User: The target is bacterial phosphoglycolate phosphatase: MIKLAIFDLDGTLLNTLNDLADSCNYILEKNHFPVHTLDSYKYFVGTGVTKLIERALPSELKNNSGEVERVKKEFIEYYSTHSASKTAPYNGVIEMLKTLNSMNIKLAVASNKFIEGTQSLVKKYFYEINFSSVLGQRAHVPMKPNPQIVYDIMNEIGINNKEEILYIGDTGTDMQTAVNSGIKSVGVLWGFRSEEELKEFGAEYIVSKPDEIIKLIKNI

The starting minibinder is: MTMLDAFLEVLEEREDEYNEEFFDEALIYAFEKGGEYMLENNTPESEYKKQMDEVYDFFQEYRKEHQ

Modelled complex:
């Protein structure tokens, strides 16, 4: 029986893509540069703001570190005051998390986002949910797909039986984390990456809606 | 809490792991936390830019000393 569900944050629980894309497009348009589709931003985000800006800039400017820094500063200033306009839990996620809590399943977050930002976002958007552990990137701890964050969550919660743990994420890195940890994985289709990628990196289960996670846990 | 206060808190937790991605995230965090406080206190938007500039000024000096 599953007793612990570990979730990635961005792209799994929390949809941050729209505000990132809107903010970047605003700054690009202000600078008279081409803007991009929301779909393009799925591939621009996830590896830091510098990379986001480099990928979004016109080709002739991508290697101009002065331009990258200038545009990045404008983006950071704008995004930090516009980061909560469309950012919200994915449809059905809050209900799913509440149901898992009512089933006495412990909930945790494991993110490569630095821990202060991770905990701040969980406090802001998931205040009704009882999370037993919320961890992010920390000094001297290797990032996912290294399993250390999973082990740290297991230690904090006091659940050591890997057969009782489910890892839920939206990227190949999440699936690799579960494989490296020796725990069951669920790839979600509503996030950033394709079903093909999730399967390639070892997803044991694939779901297309949050309530399917509840059904899965009840059957395994 | 000012934006600078929030930035300093993050720096103290990470003194020996500074890199470009960390600094970008620390700035966003500091601006968000300070901005939330300023909204709660009906602070004019012109004060936002002033505080952001103060954080950038501190950050540039900090970077020189730790590079």
């Amino acid at each position: 029986m599953i007793k612990l569900a570990i979730f990635d944050l961005d792209g799994t629980l929390l949809n941050t893509l729209n505000d990132l894309a809107d903010s970047c497009n605003y700054i690009l348009e202000k600078n008279h540069f081409p803007v991009h589709t929301l779909d393009s931003y799925k591939y621009f985000v996830g590896t830091g703001v510098t990379k986001l800006i480099e990928r979004a800039l016109p080709s002739e400017l991508k290697n101009n570190s002065g331009e990258v820094e200038r545009v990045k500063k404008e983006f950071i200033e704008y995004y930090s005051t516009h980061s909560a306009s469309k950012t919200a839990p994915y449809n059905g996620v809050i209900e799913m998390l509440k149901t898992l809590n009512s089933m006495n399943i412990k909930l945790a977050v494991a993110s490569n986002k630095f821990i202060e930002g991770t905990q701040s976002l969980v406090k802001k958007y998931f205040y009704e949910i009882n999370f037993s552990s919320v961890l992010g990137q920390r000094a001297h701890v290797p990032m996912k797909p290294n399993p250390q964050i999973v082990y740290d969550i297991m230690n904090e919660i006091g659940i050591n039986n890997k057969e009782e743990i489910l890892y839920i994420g939206d990227t190949g890195t999440d699936m690799q984390t579960a494989v490296n940890s020796g725990i069951k994985s669920v790839g979600v289709l509503w996030g950033f990456r394709s079903e093909e990628e999730l399967k390639e990196f070892g997803a044991e289960y694939i779901v297309s809606k949050p309530d399917e996670i509840i059904k899965l846990i009840k059957n395994i | 809490m000012t934006m600078l206060d929030a930035f300093l808190e993050v720096l103290e937790e990470r003194e020996d792991e500074y890199n470009e991605e960390f600094f970008d995230e620390a700035l966003i965090y500091a601006f968000e936390k300070g901005g939330e406080y300023m909204l709660e206190n009906n602070t004019p938007e012109s004060e936002y830019k002033k505080q952001m500039d103060e954080v950038y000024d501190f950050f540039q000096e900090y970077r020189k000393e730790h590079q």

All structures and binding outcomes here are computed predictions, not measurements.

Binder E32, in helix 2, touches target S80 and hydrogen-bonds to S83, while binder Q60, in helix 3, has no steady partner. Is the E32→L, Q60→L variant predicted to bind worse?

Advisor: No, far better, and it becomes the current lead. L32 rests against target S80 without the hydrogen bond, and L60 reaches target E69. Added nonpolar packing probably helps, though neither mutation can be credited alone.

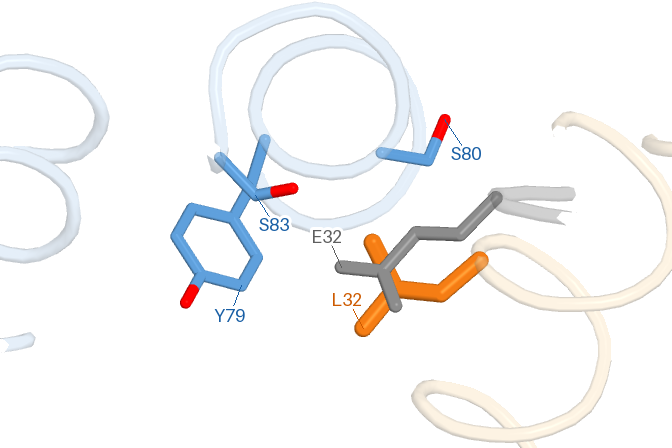
E32→L near target Y79, S80 and S83, with the old side chain gray, the new one orange and target residues blue. The close-ups each come from a single predicted structure, whose polar contacts are dashed; a bond that most other predictions lack is treated as absent in the text.

User: Binder E20, in helix 2, lies against target T50, near the like-charged E54. What is the predicted outcome of E20→D?

Advisor: A large reduction in binding, so E20 stays. Aspartate finds no steady contact, and binder L27 and L60 lose target I76 and E69. The shorter side chain apparently cannot reach far enough to support this end of the helix.

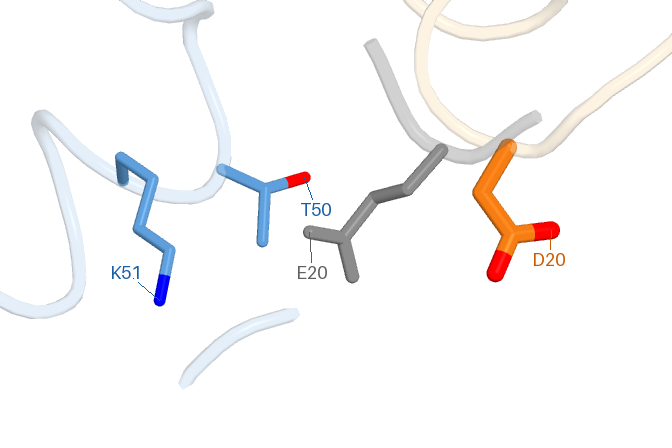
E20→D beside target T50 and K51.

User: Binder D53, in helix 3, forms a salt bridge with target K73 and sits near E77. Does D53→L weaken the modelled interaction?

Advisor: Yes, greatly, and the current lead stands. The variant cannot be placed on the target reliably, so its contacts are unknown. Losing the salt bridge plausibly costs more than easing repulsion from target E77 gains.

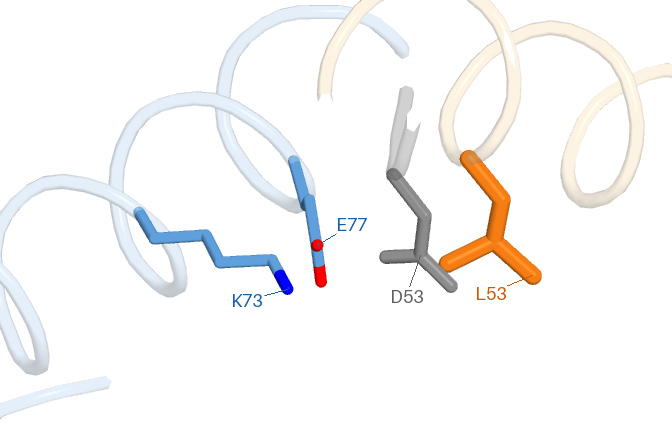
D53→L with target K73 and E77.

User: Binder loop residue R14 touches target F114 and A139, pairs with E116 and hydrogen-bonds to Q137. Would R14→K make predicted binding worse or better?

Advisor: Much worse, so R14 is kept. Lysine touches only target H140. Positive charge alone seems insufficient, probably because arginine's broad guanidinium group can engage several partners at once.

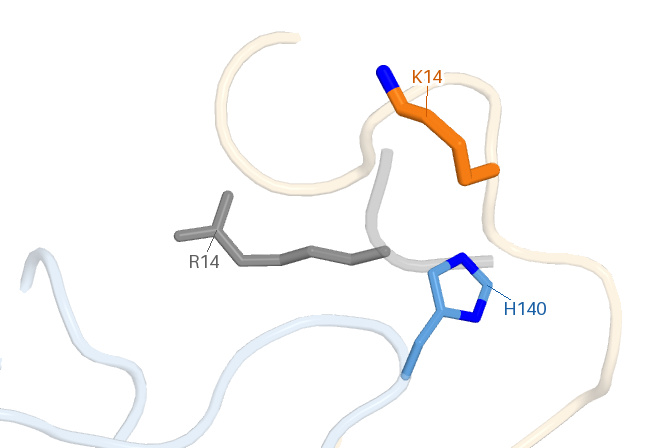
R14→K near target H140, with the old binder laid onto the new pose.

User: Binder E21, in helix 2, leans on target T47. Is the E21→D variant expected to bind worse?

Advisor: Yes, far worse, and it is dropped. D21 only grazes target T47 and G48, while binder D24 loses its contact with target G48 and its hydrogen bond to the V49 backbone. Shortening the side chain may loosen the fit along this whole stretch.

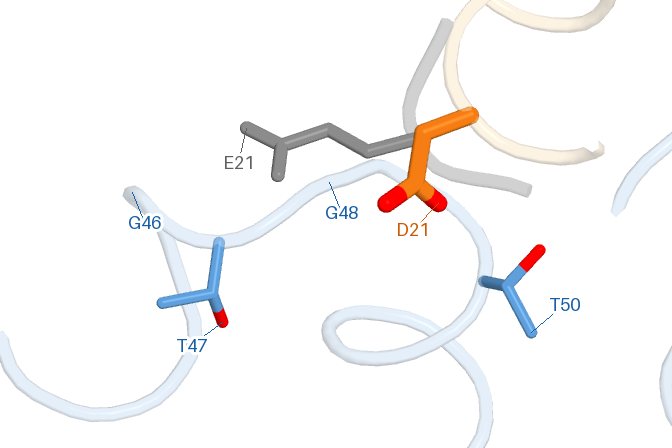
E21→D beside target G46, T47, G48 and T50.

User: Binder K49, in helix 3, makes a salt bridge with target E77, close to target K73. What does K49→W do to computed binding?

Advisor: It reduces it sharply, so lysine remains. Tryptophan still meets target E77 but cannot pair with its charge, which likely matters more than added surface.

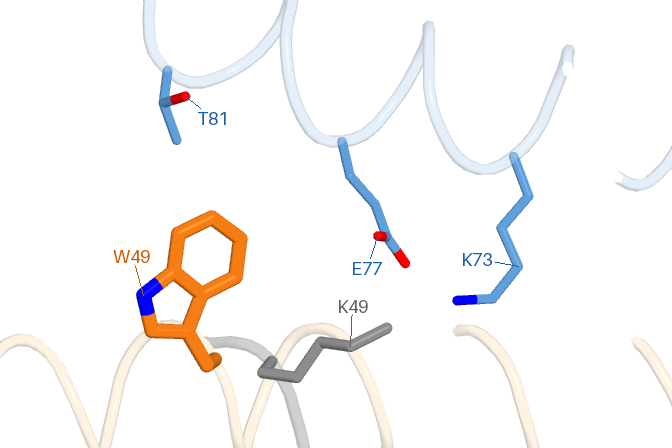
K49→W among target K73, E77 and T81.

User: Binder R14 has its network around target E116 and Q137, and binder L27, in helix 2, touches target I76. Do R14→I and L27→F together weaken the predicted interaction?

Advisor: Yes, severely, and neither is kept. No dependable bound arrangement emerges. Isoleucine cannot supply arginine's polar bonds, a likely cause given the lysine variant, but the bulkier F27 may contribute.

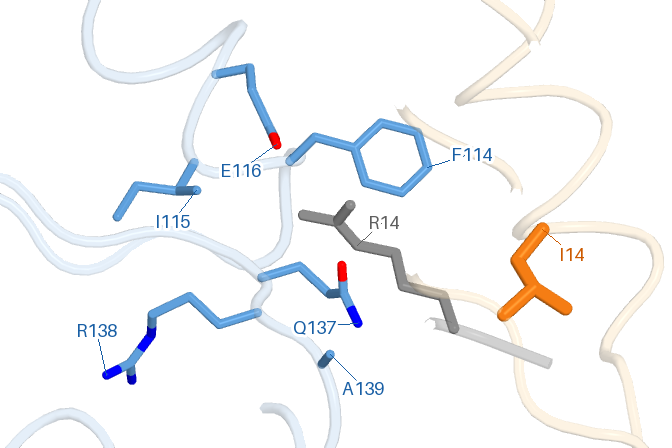
R14→I near target F114, E116, Q137 and A139, with the variant laid onto the earlier design's pose.

User: Binder D53 pairs with target K73, near E77. Would D53→E be expected to make binding worse or better?

Advisor: Worse, so D53 stays, although the drop is smaller than with leucine. E53 keeps the bridge to target K73, while binder D24 loses touch with target G48. The two substitutions suggest that negative charge helps here and that the shorter acid fits better.

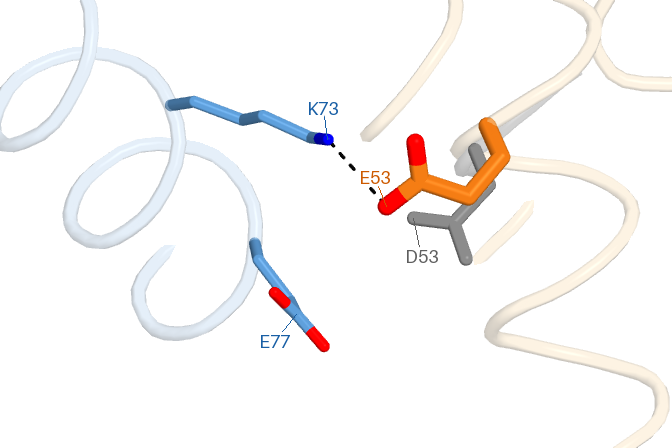
D53→E with target K73 and E77.

User: Binder loop residue E17 skims target Q137 and V141. Binder D24, in helix 2, hydrogen-bonds to the target's V49 and T50 backbone and T50 side chain, and forms a salt bridge with K72. Is the E17→F, D24→N variant predicted to bind worse?

Advisor: Yes, much worse, leaving the current lead unchanged. F17 finds no stable partner. N24 hydrogen-bonds to target T50 and K72 but loses the backbone bonds and salt bridge. The missing charge is a plausible cause, though this pair cannot separate the two effects.

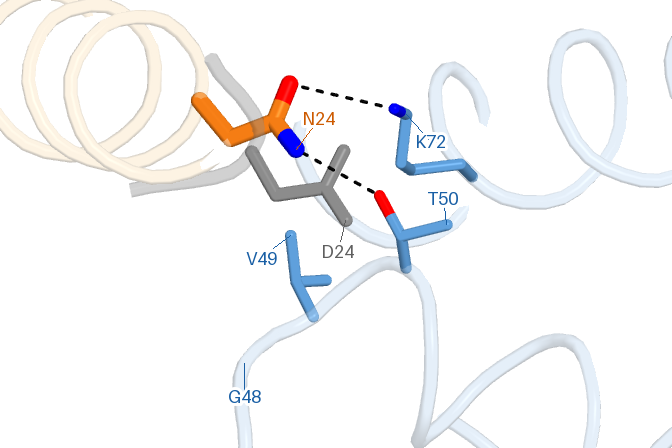
D24→N against target G48, V49, T50 and K72.

User: Binder V10, in helix 1, and E25, in helix 2, both touch target F114. What is the modelled outcome of V10→I with E25→Q?

Advisor: A large loss of binding, so both are discarded. Each still touches target F114, and Q25 adds contact with target K113 and hydrogen bonds to the N112 and F114 backbone. Elsewhere, binder K49 loses its bridge to target E77. That may contribute, but the local contacts do not explain the drop.

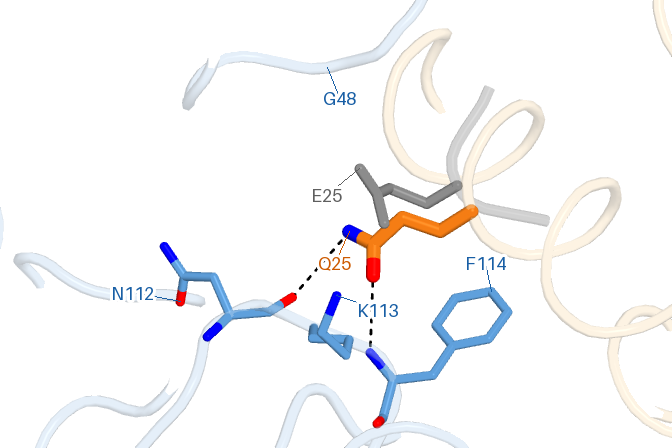
E25→Q near target N112, K113 and F114.

User: Binder loop residue D16 brushes target H140, and binder Y29, in helix 2, covers target E116 and G117. Do D16→A and Y29→E weaken the computed interaction?

Advisor: Yes, by a wide margin, and neither carries forward. A16 has no steady contact. E29 hydrogen-bonds to the target's G117 backbone but brings negative charge beside E116. Trading aromatic packing for repulsion probably hurts, though its effect is not isolated.

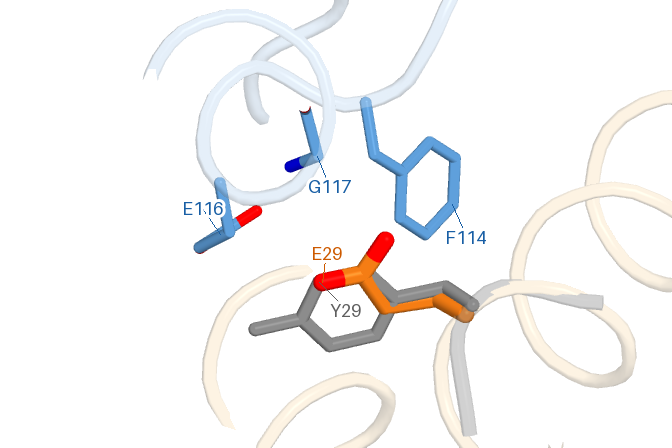
Y29→E beside target F114, E116 and G117.

User: Binder E25 rests on target F114. Would E25→M alone make predicted binding worse or better?

Advisor: Worse, so glutamate is retained. Methionine touches both target K113 and F114, but binder E21 and D24 lose their packing against target T47 and G48. The extra local contact may come at the expense of the neighboring fit.

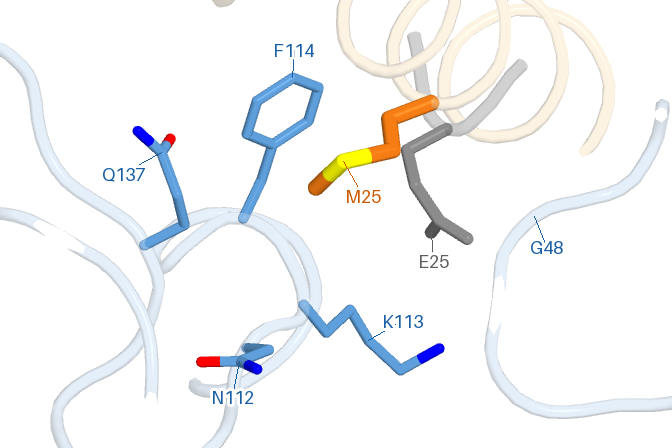
E25→M near target G48, K113 and F114.

User: Binder M52, in helix 3, touches target E77. Is the M52→F variant expected to bind worse?

Advisor: No, better, and it becomes the current lead. F52 spans target K73, I76 and E77, although binder I28 and F31 give up contact with I76 and E77, respectively. The rigid ring probably suits the surface formed by the target's isoleucine and the hydrocarbon stems of its charged neighbors.

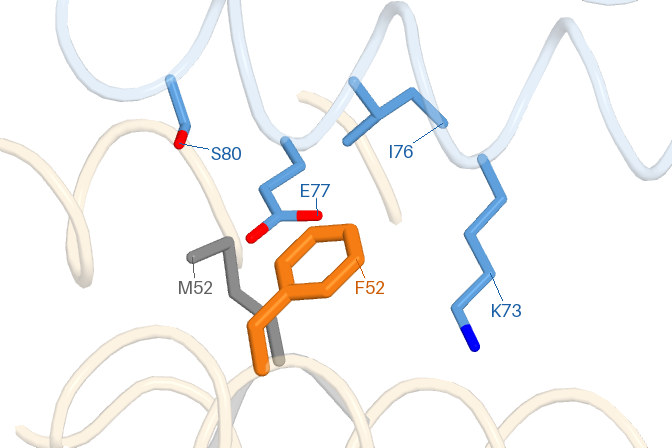
M52→F with target K73, I76, E77 and S80.

User: Binder Y29 lies over target E116 and G117, and binder L32 now sits against target Y79. What is the predicted outcome of Y29→L with L32→Q?

Advisor: A steep reduction in binding, so the current lead holds. L29 keeps target E116 but loses G117. Q32 leaves target Y79 to touch S80 and hydrogen-bond to S83, as the original glutamate does. Poorer packing at either position could be responsible.

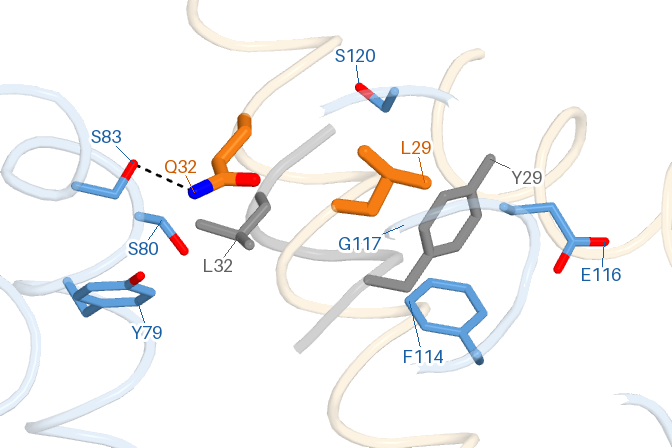
Y29→L and L32→Q near target Y79, S80, S83, E116 and G117.

User: Binder D24 nestles against target G48, V49 and T50 and pairs with K72. Does D24→N by itself weaken the modelled interaction?

Advisor: Yes, drastically, so aspartate stays. N24 keeps contact with target V49 and a hydrogen bond to T50, but the backbone bonds and salt bridge vanish, as in the earlier N24 variant. Since asparagine is nearly the same size, the site likely needs a carboxylate to accept bonds from backbone NH groups and balance the lysine.

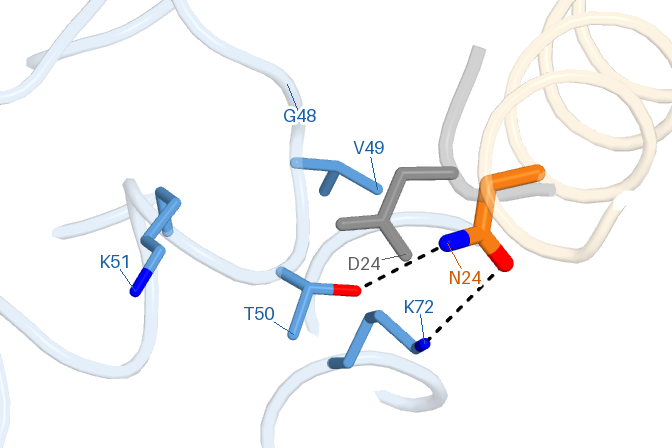
D24→N among target G48, V49, T50 and K72.

User: Which design comes out best overall?

Advisor: The one carrying E32→L, Q60→L and M52→F, which has a confidently modelled interface and is predicted to bind far better than the start: MTMLDAFLEVLEEREDEYNEEFFDEALIYAFLKGGEYMLENNTPESEYKKQFDEVYDFFLEYRKEHQ

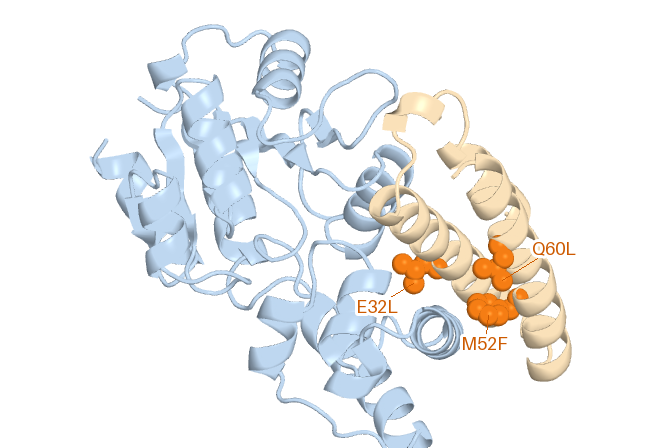
The whole final complex, with the target pale blue, the binder pale orange and side chains that differ from the start as orange spheres.

User: What does this target want from a binder?

Advisor: The predictions favor precise polar anchors supported by nonpolar packing. The clearest anchors are binder D24, whose carboxylate meets target V49, T50 and K72, and binder R14, which links target E116 and Q137. On helix 3, binder K49 and D53 complement the charges of target E77 and K73. Binder positions 20 and 21 favor glutamate's reach toward target T50 and T47, and position 25 favors glutamate over methionine.

For packing, the predictions favor phenylalanine at binder position 52, against target K73, I76 and E77. Leucines at 32 and 60, against target Y79 and E69, are supported as a pair. Keeping binder V10, L27 and Y29 looks prudent, though each is only changed alongside another mutation.

They argue against shortening binder E20 or E21, lengthening D53, neutralizing the salt bridges, replacing R14 with lysine and, less certainly, putting an acid at position 29 beside target E116. Even conservative swaps can cost much predicted binding here, and extra local contacts do not guarantee a gain.